Interviewer: What is the target, and where does the binder sit?

Designer: It is a DUF59 domain-containing protein from Archaea. The binder, an antibody Fv, covers a largely helical surface rich in lysine and arginine, along with neighbouring loops and strands.

Interviewer: Here is the target sequence: MPASGMADRRLDKIRRRVATALSSWNDPHGHGPVTKTGALKGVDVDSNGEVKIAFTPSRPHCPCCLLDLAKMRKTLLQQKRVESVHIEVIGVLESSRWTKVINQ

And here is the starting design: VH: EVQLVESGGGLVKPGGSLKLSCTASGFTFSSYHMSWVRQTPEKRLEWVAFINRSGSSAYYPDTVKGRFTISRDNAENTLYLQMSSLKSEDTAIYYCARGRKDTLDYWGLGTTLTVSS VL: DIQMTQSPSSLSASLGGRVTITCKASQDTLGWVAWYQHKPGKGPRLLIHYANKLQPGIPSRFSGSGSGRDYSFSISNLEPEDVATYYCLQTIMGYSFGAGTKLELK

Predicted structure:
């Protein structure tokens, strides 16, 4: 069995960096941090620095929400040891199109 | 040393199909996202396909969506671009490029596709 | 889509001189701009990422700056090997390249 103590500490640091960035990311329509608006539906981080987020945008027809998600993804991608970020848009009519555009 | 070598270019008639390959060496291929970028005869650079490190997600601009398919074989260190319904505006030099944090940090030498009747 | 307007389309400068190339984005790119050098018969070479971060192995006479929508790339102490076409790239959302700047020495 590989020793997991170093990997666990690295994963915990990645998780904390991601959580901090998300908790300070405000909804673009004035509803406060995405961690408190219900828009953030899930976060998964692995020890390779791959981050997956499930997200429901507040205004699914607004171009500013699309750009804001792209900016959020890039902000997370800048964090130390974060190697990839995927935002899965869920719960809106155009979820598949949004997911494809944002993760480019 | 990082190397990316494209192959499979050629002359194709409009409506035809062609598959490009890119062989990678000098790095752990499966650890990197990959893209195809083309240079048109007007010397413009255009991104045409992206695939994540595992091959589970792929993205395309509207200009090629539905006609181009990017894929990868991580066991063979090879990236592919399957192109169909080719148009004259697809004429270009096609580069494979390695991605890290959405930056394209190494590119191959390119392979030329000409679509002409 | 985010458009990158690159200027000038071509320029000519003296050995040992300095040149500056600009790109203006149609929207704020938050510094997600890279600069490439491209020589015929070769693949593009990444010089600068995230507006001003020099790639390992790239001489410090290459530099980048800018924020928001306005970005600049400079080469100082021009050498013969700097003859090439230079491109900006935005990566905040998708990939959009500038049209390129062909650099020649006098």
């Amino acid at each position: 069995m590989p020793a997991s103590g170093m990997a666990d500490r690295r994963l915990d640091k990645i998780r904390r960096r991601v959580a901090t960035a998300l908790s300070s990311w405000n909804d673009p329509h004035g509803h406060g941090p995405v961690t408190k608006t219900g828009a953030l539906k899930g976060v998964d981080v692995d020890s390779n620095g791959e981050v997956k987020i499930a997200f429901t945008p507040s205004r699914p027809h607004c171009p500013c929400c699309l750009l804001d998600l792209a900016k959020m993804r890039k902000t997370l991608l800048q964090q130390k040891r974060v190697e990839s970020v995927h935002i899965e848009v869920i719960g809106v009519l155009e979820s598949s199109r949004w997911t494809k555009v944002i993760n480019q | 040393e990082v190397q990316l070598v494209e192959s499979g270019g050629g002359l194709v008639k409009p409506g035809g199909s062609l598959k490009l390959s890119c062989t990678a060496s000098g790095f752990t291929f499966s650890s990197y996202h990959m893209s195809w970028v083309r240079q048109t005869p007007e010397k413009r650079l255009e991104w045409v396909a992206f695939i994540n490190r595992s091959g589970s997600s792929a993205y395309y601009p509207d200009t090629v969506k539905g006609r181009f398919t990017i894929s990868r074989d991580n066991a063979e260190n090879t990236l592919y671009l399957q192109m169909s319904s080719l148009k004259s505006e697809d004429t270009a030099i096609y580069y494979c490029a390695r991605g890290r944090k959405d930056t394209l940090d190494y590119w191959g030498l390119g392979t030329t596709l000409t679509v002409s009747s | 889509d985010i458009q990158m307007t690159q200027s000038p389309s071509s320029l000519s400068a003296s050995l040992g001189g300095r040149v500056t190339i600009t790109c203006k984005a149609s929207q704020d790119t938050l510094g997600w701009v890279a600069w490439y050098q491209h020589k015929p018969g070769k693949g593009p070479r990444l010089l600068i990422h995230y507006a001003n971060k020099l790639q390992p192995g790239i001489p410090s006479r290459f530099s980048g700056s800018g924020s928001g929508r306005d970005y600049s790339f400079s080469i100082s102490n021009l050498e013969p090997e700097d003859v090439a076409t230079y491109y900006c790239l935005q990566t905040i959302m998708g990939y959009s390249f500038g049209a390129g700047t062909k650099l020649e020495l006098k």

What holds them together?

Designer: Numbering is sequential along each chain. Binder residues carry VH or VL, and the rest are the target's. In CDR-H3, VH D102 forms salt bridges with R73 and K74, while VH K101 hydrogen-bonds to the target backbone. CDR-L1 and CDR-L3 lie against the helix bearing K71 and K74, and CDR-H2 reaches E50 and H86. All structures and binding outcomes here are computational estimates, and none has been measured.

Interviewer: In the first trial, how does VL L30E with VL W32T compare with the starting design?

Designer: It is predicted to bind far worse. The leucine rests on K71 and the tryptophan on K74 and Q78. The variant has no reliable pose, so its contacts are unknown and neither mutation can be singled out.

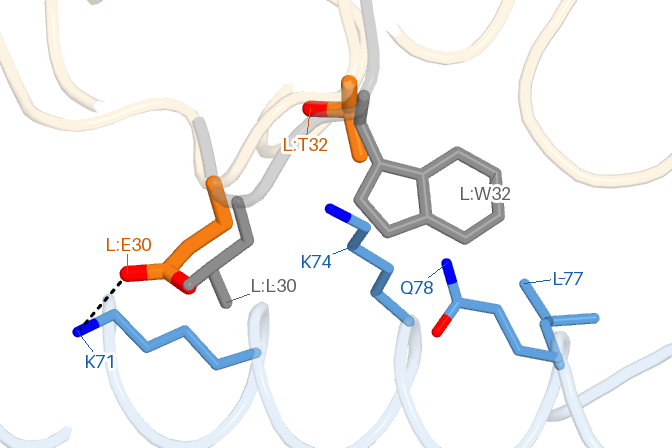
VL L30E and VL W32T near target K71, K74 and Q78, with old side chains gray, new ones orange and target residues blue. Only one of the repeated predictions is pictured each time, with dashes for its possible hydrogen bonds; the text follows the consensus of the predictions, so the two can differ.

Interviewer: If we make VL L30N, do we lose affinity?

Designer: No, we are predicted to gain it. Asparagine only grazes K71, but nearby VL D28 now forms a salt bridge with that lysine, perhaps because removing the leucine improves access. This becomes the parent sequence, the best design so far, on which further mutations are made.

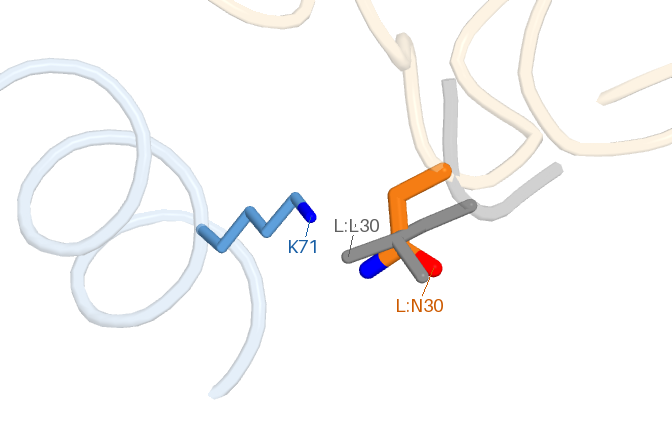
VL L30N beside target K71.

Interviewer: What do VH S57R, VL T91N, VL I92L and VL M93I together do to complex formation?

Designer: It is predicted to be favoured, and all are carried forward. Where serine has no steady contact, arginine lies against H86 and hydrogen-bonds to it, despite the like charge of K52 nearby. VH Y59 loses its own H86 bond and meets K100. VL N91 keeps the backbone bond to K74, VL L92 still covers A70, K71 and K74, and VL I93 trades L66 for L67 while retaining A70 and V101. The credit belongs to the set.

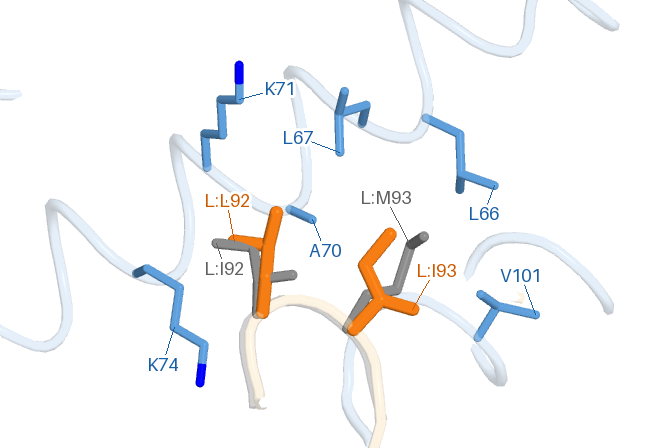
VL I92L and VL M93I among target L66, L67, A70, K71, K74 and V101.

Interviewer: Which way does binding move with VL W32Y and VL L92Y?

Designer: Downward: predicted binding deteriorates. VL Y32 stays on K74 and hydrogen-bonds to Q78, while VL Y92 gains a backbone bond to K74 but leaves A70 and K71. VH gains contacts at N48 and E83 but loses them at K100 and Q104. The new contacts may not repay the lost packing.

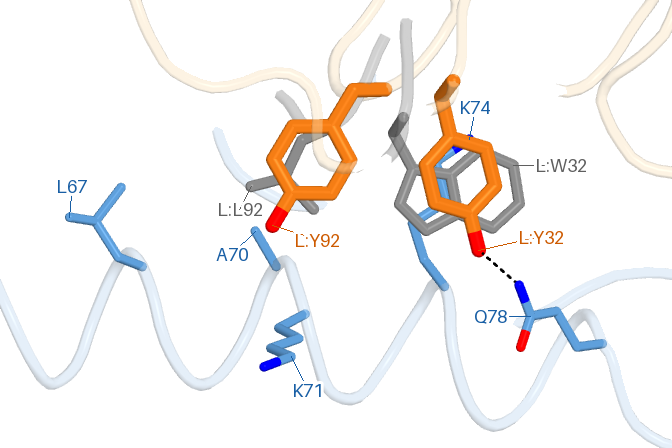
VL W32Y and VL L92Y near target A70, K71, K74 and Q78.

Interviewer: Suppose we introduce VH R57K and VH K101V. What happens?

Designer: Predicted binding decreases sharply. VH K57 fails to hold H86. VH V101 still touches L77, but has no amino group to bond to the backbone of L77 and V82. The salt bridge from VH R100 to E83 also goes. Either mutation could be responsible.

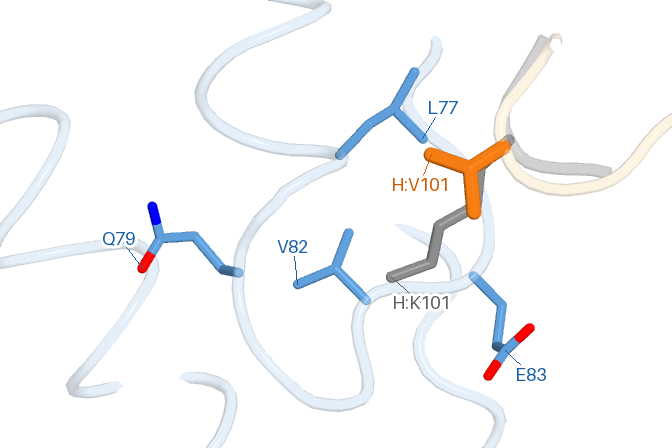
VH K101V with target L77, Q79, V82 and E83.

Interviewer: Following VL D28E and VL W32Q, how does the binder compare with the parent sequence?

Designer: It is predicted to bind worse. The longer glutamate keeps the K71 salt bridge and adds packing there, while glutamine retains K74 but loses Q78. These contacts do not settle which mutation is costly.

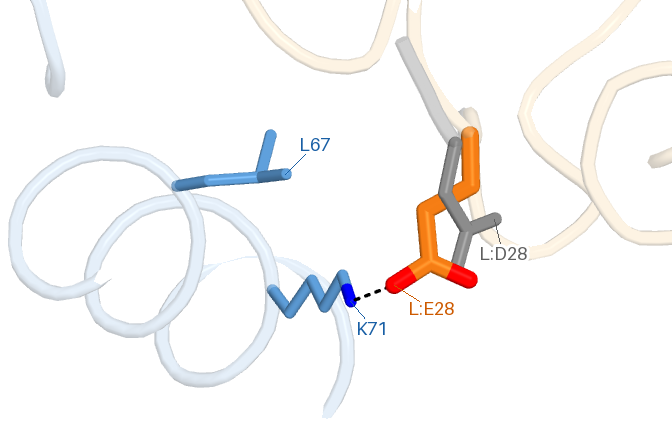
VL D28E near target L67 and K71.

Interviewer: Do we lose affinity with VH R53F and VL L92Y?

Designer: No, predicted affinity is about the same, and the parent sequence stays. Phenylalanine settles against E50, which arginine only brushes. Tyrosine again gives up A70 and K71, and the VL D28 salt bridge disappears, while VH Y59 regains its H86 bond. Gains and losses may cancel.

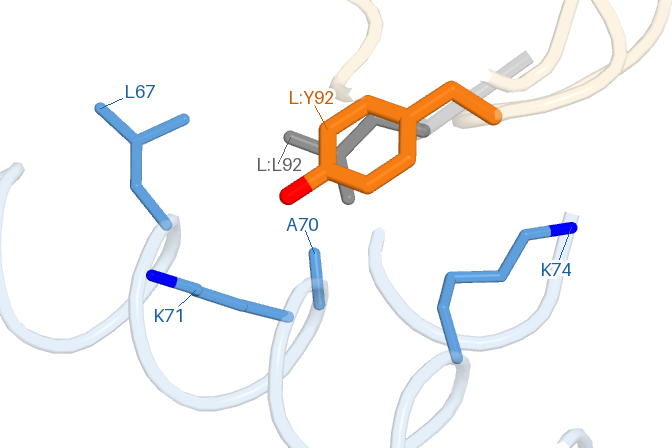
VL L92Y with target L67, A70, K71 and K74.

Interviewer: What is the outcome of VH D102E for complex formation?

Designer: It is predicted to be favoured, so the mutation joins the parent sequence. Glutamate preserves the salt bridges to R73 and K74 and the contact with L77. Elsewhere, VL G94 gains a backbone-to-backbone hydrogen bond with Q104, and VH R53 meets E83. The extra methylene may let the binder settle better while keeping its charges paired.

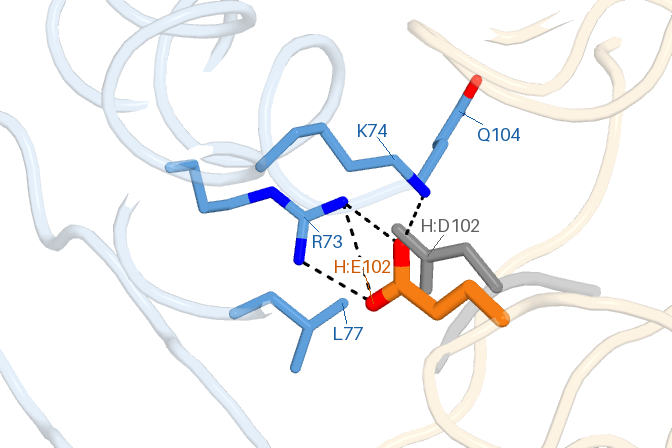
VH D102E with target R73, K74, L77 and Q104.

Interviewer: For VL T29V, in which direction does binding change?

Designer: In neither, by the prediction. Both threonine and the similarly shaped valine lack steady target contact at this CDR-L1 position, and the mutation is not kept.

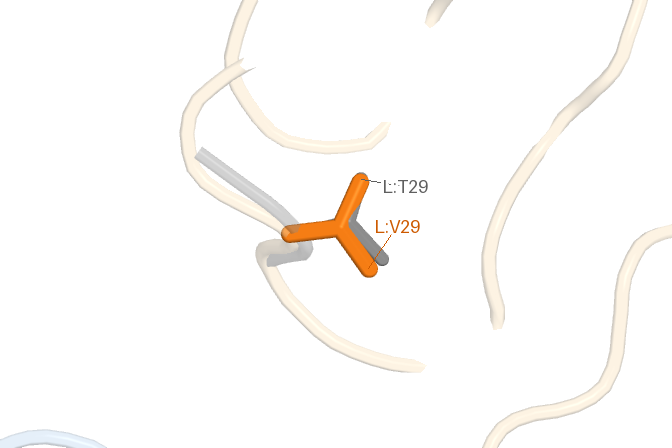
VL T29V, with no target residue close enough to be drawn.

Interviewer: What happens if we introduce VH R53Y, VL D28E, VL N91I and VL I93H?

Designer: Predicted binding drops a long way. Tyrosine replaces the E50 salt bridge with a hydrogen bond and loses N48 and E83. Histidine bonds to the V101 backbone but leaves A70, and may be too polar for that patch. The K71 salt bridge and the backbone bond to K74 survive. No single mutation is isolated.

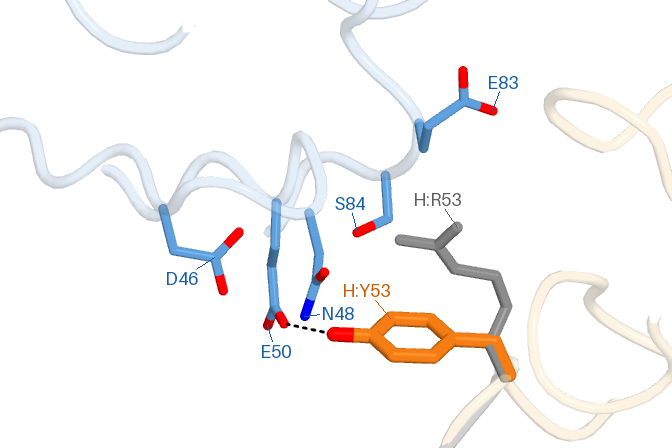
VH R53Y near target N48, E50 and E83.

Interviewer: How does VL L92D compare with the parent sequence?

Designer: It is predicted to bind far worse, with no dependable pose. Leucine lies across A70, K71 and K74. An acid might seem suited to lysines, but their long stems are hydrocarbon, and this position probably needs to pack against that greasy surface.

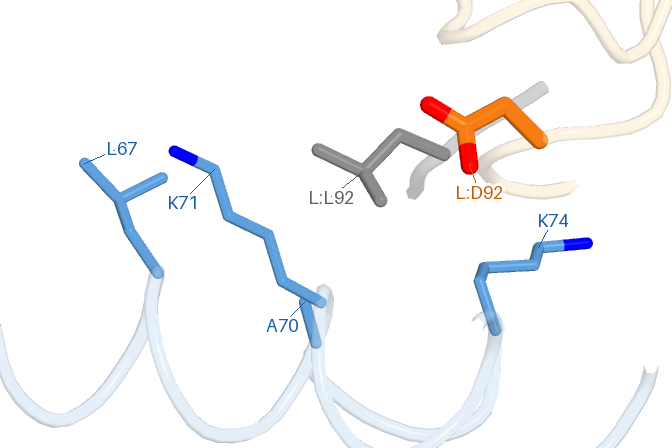
VL L92D with target L67, A70, K71 and K74.

Interviewer: If we make VH E102W, does affinity suffer?

Designer: Yes, predicted affinity falls steeply, and no convincing pose emerges. Glutamate pairs with R73 and K74. Tryptophan cannot balance those charges, and its bulk probably crowds the site.

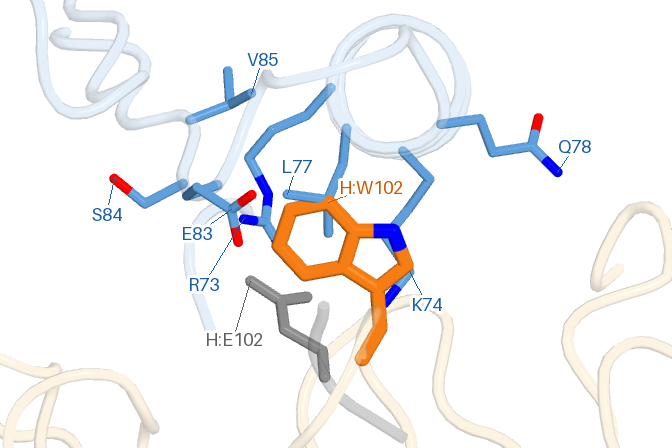
VH E102W laid onto the parent sequence's pose, near target R73, K74 and L77.

Interviewer: How does VL Y50L affect complex formation?

Designer: It is predicted to leave it essentially unaffected, so the tyrosine stays. Either side chain only skims Q78 from CDR-L2, suggesting that the ring contributes little.

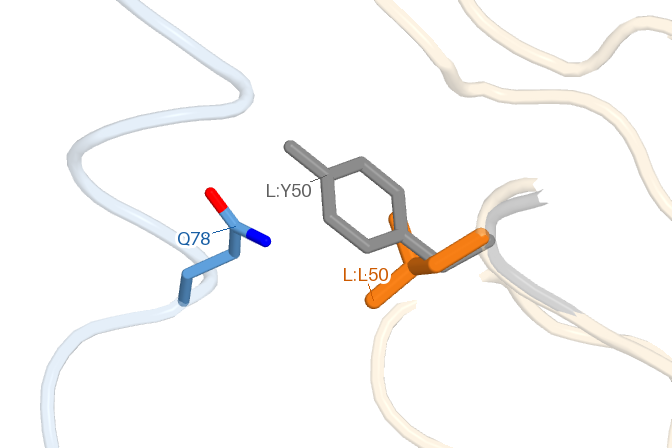
VL Y50L beside target Q78.

Interviewer: Which direction does binding take with VH R53Y and VL D28W?

Designer: Steeply downward, in the prediction. Tyrosine again holds only a hydrogen bond to E50. Tryptophan gives up aspartate's K71 salt bridge for glancing contact with L67 and K71. Each mutation removes a charge pair, so their effects cannot be separated.

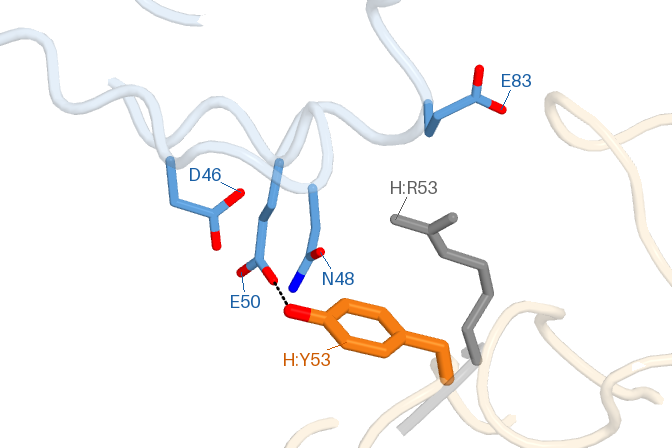
VH R53Y with target D46, N48, E50 and E83.

Interviewer: Say we introduce VH R57Q and VL L92T. What happens?

Designer: Predicted binding decreases greatly. Glutamine loses the H86 hydrogen bond and hardly reaches that residue, while the small, polar threonine makes only faint contact with A70, K71 and K74. New packing on L67 by VL Q27 and VL I93 apparently cannot compensate.

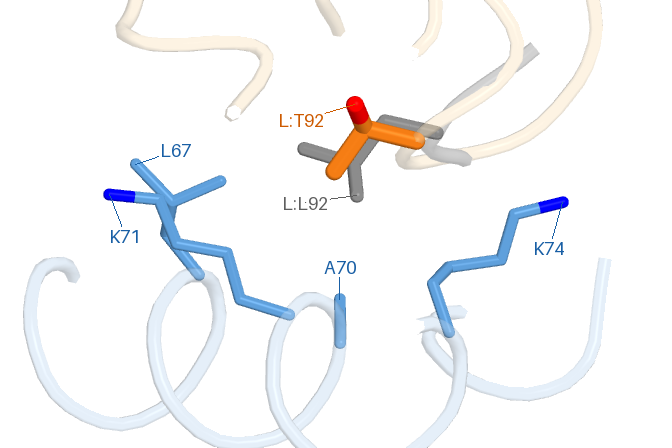
VL L92T near target L67, A70, K71 and K74.

Interviewer: Following VH H33A and VH G99A, how does the binder compare?

Designer: It is predicted to bind better, and both enter the parent sequence. Histidine's hydrogen bond from CDR-H1 to the E83 backbone goes, and neither alanine has steady target contact. VH R53, however, switches its salt bridge from E50 to E83. Removing histidine might make room, or replacing glycine might stiffen CDR-H3, but the contacts alone do not explain the gain.

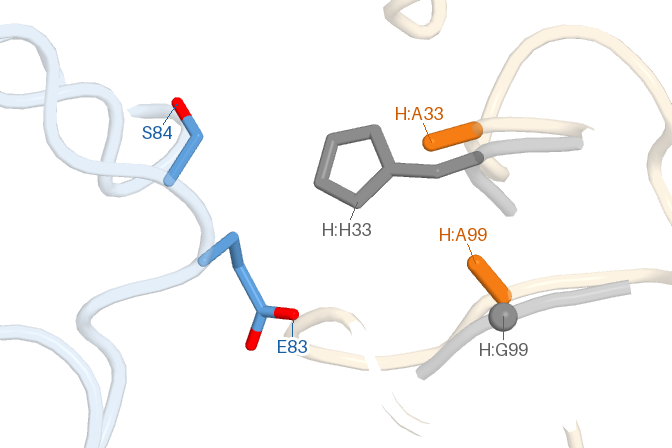
VH H33A and VH G99A near target E83 and S84.

Interviewer: Does VL W32Q alone cost affinity?

Designer: No, predicted affinity holds about level, and the parent sequence is unchanged. Glutamine keeps K74 and loses Q78, while VL L92 picks up L67. This points to VL D28E as the liability in their earlier pairing, although the parent sequence differs between those trials.

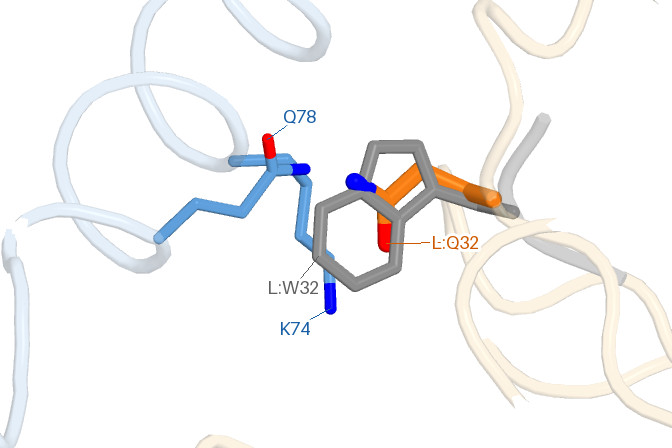
VL W32Q with target K74 and Q78.

Interviewer: Which design is best overall?

Designer: The one carrying VH H33A, VH S57R, VH G99A and VH D102E, with VL L30N, VL T91N, VL I92L and VL M93I. It is predicted to bind far better than the start, with a confidently modelled interface.

Its sequence is: VH: EVQLVESGGGLVKPGGSLKLSCTASGFTFSSYAMSWVRQTPEKRLEWVAFINRSGSRAYYPDTVKGRFTISRDNAENTLYLQMSSLKSEDTAIYYCARARKETLDYWGLGTTLTVSS VL: DIQMTQSPSSLSASLGGRVTITCKASQDTNGWVAWYQHKPGKGPRLLIHYANKLQPGIPSRFSGSGSGRDYSFSISNLEPEDVATYYCLQNLIGYSFGAGTKLELK

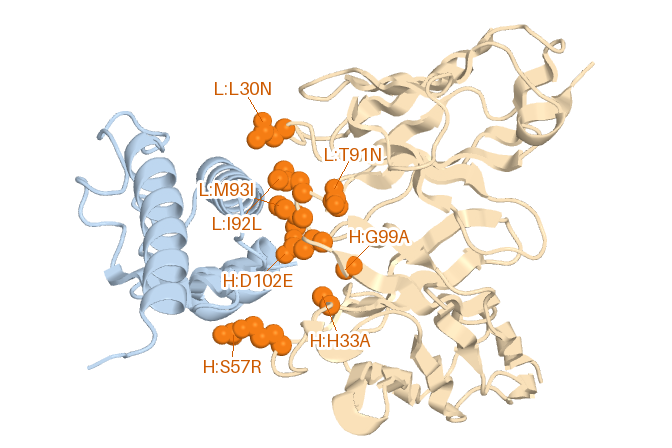
The whole final complex, with the target pale blue, the binder pale orange and side chains that differ from the start as orange spheres.

Interviewer: What does this target want from a binder?

Designer: The predictions favour an acid at VH 102 facing R73 and K74, preferably glutamate, and a hydrophobic side chain such as leucine at VL 92 across A70, K71 and K74. They also prefer asparagine to leucine at VL 30. Single mutations support each of these.

With less certainty, since the mutations come in groups, they favour lysine at VH 101 for backbone hydrogen bonds, arginine at VH 57 for H86, arginine at VH 53 for E50 or E83, and aspartate at VL 28 for K71. The same goes for a nonpolar residue at VL 93 against A70 and V101, and for the paired alanines at VH 33 and VH 99.

VL 91 bonds through its backbone, while VL 29, VL 32 and VL 50 tolerate the single mutations tried. The predictions argue most directly against an acid at VL 92 or a bulky aromatic at VH 102, and also disfavour combinations that strip away several charged side chains at once.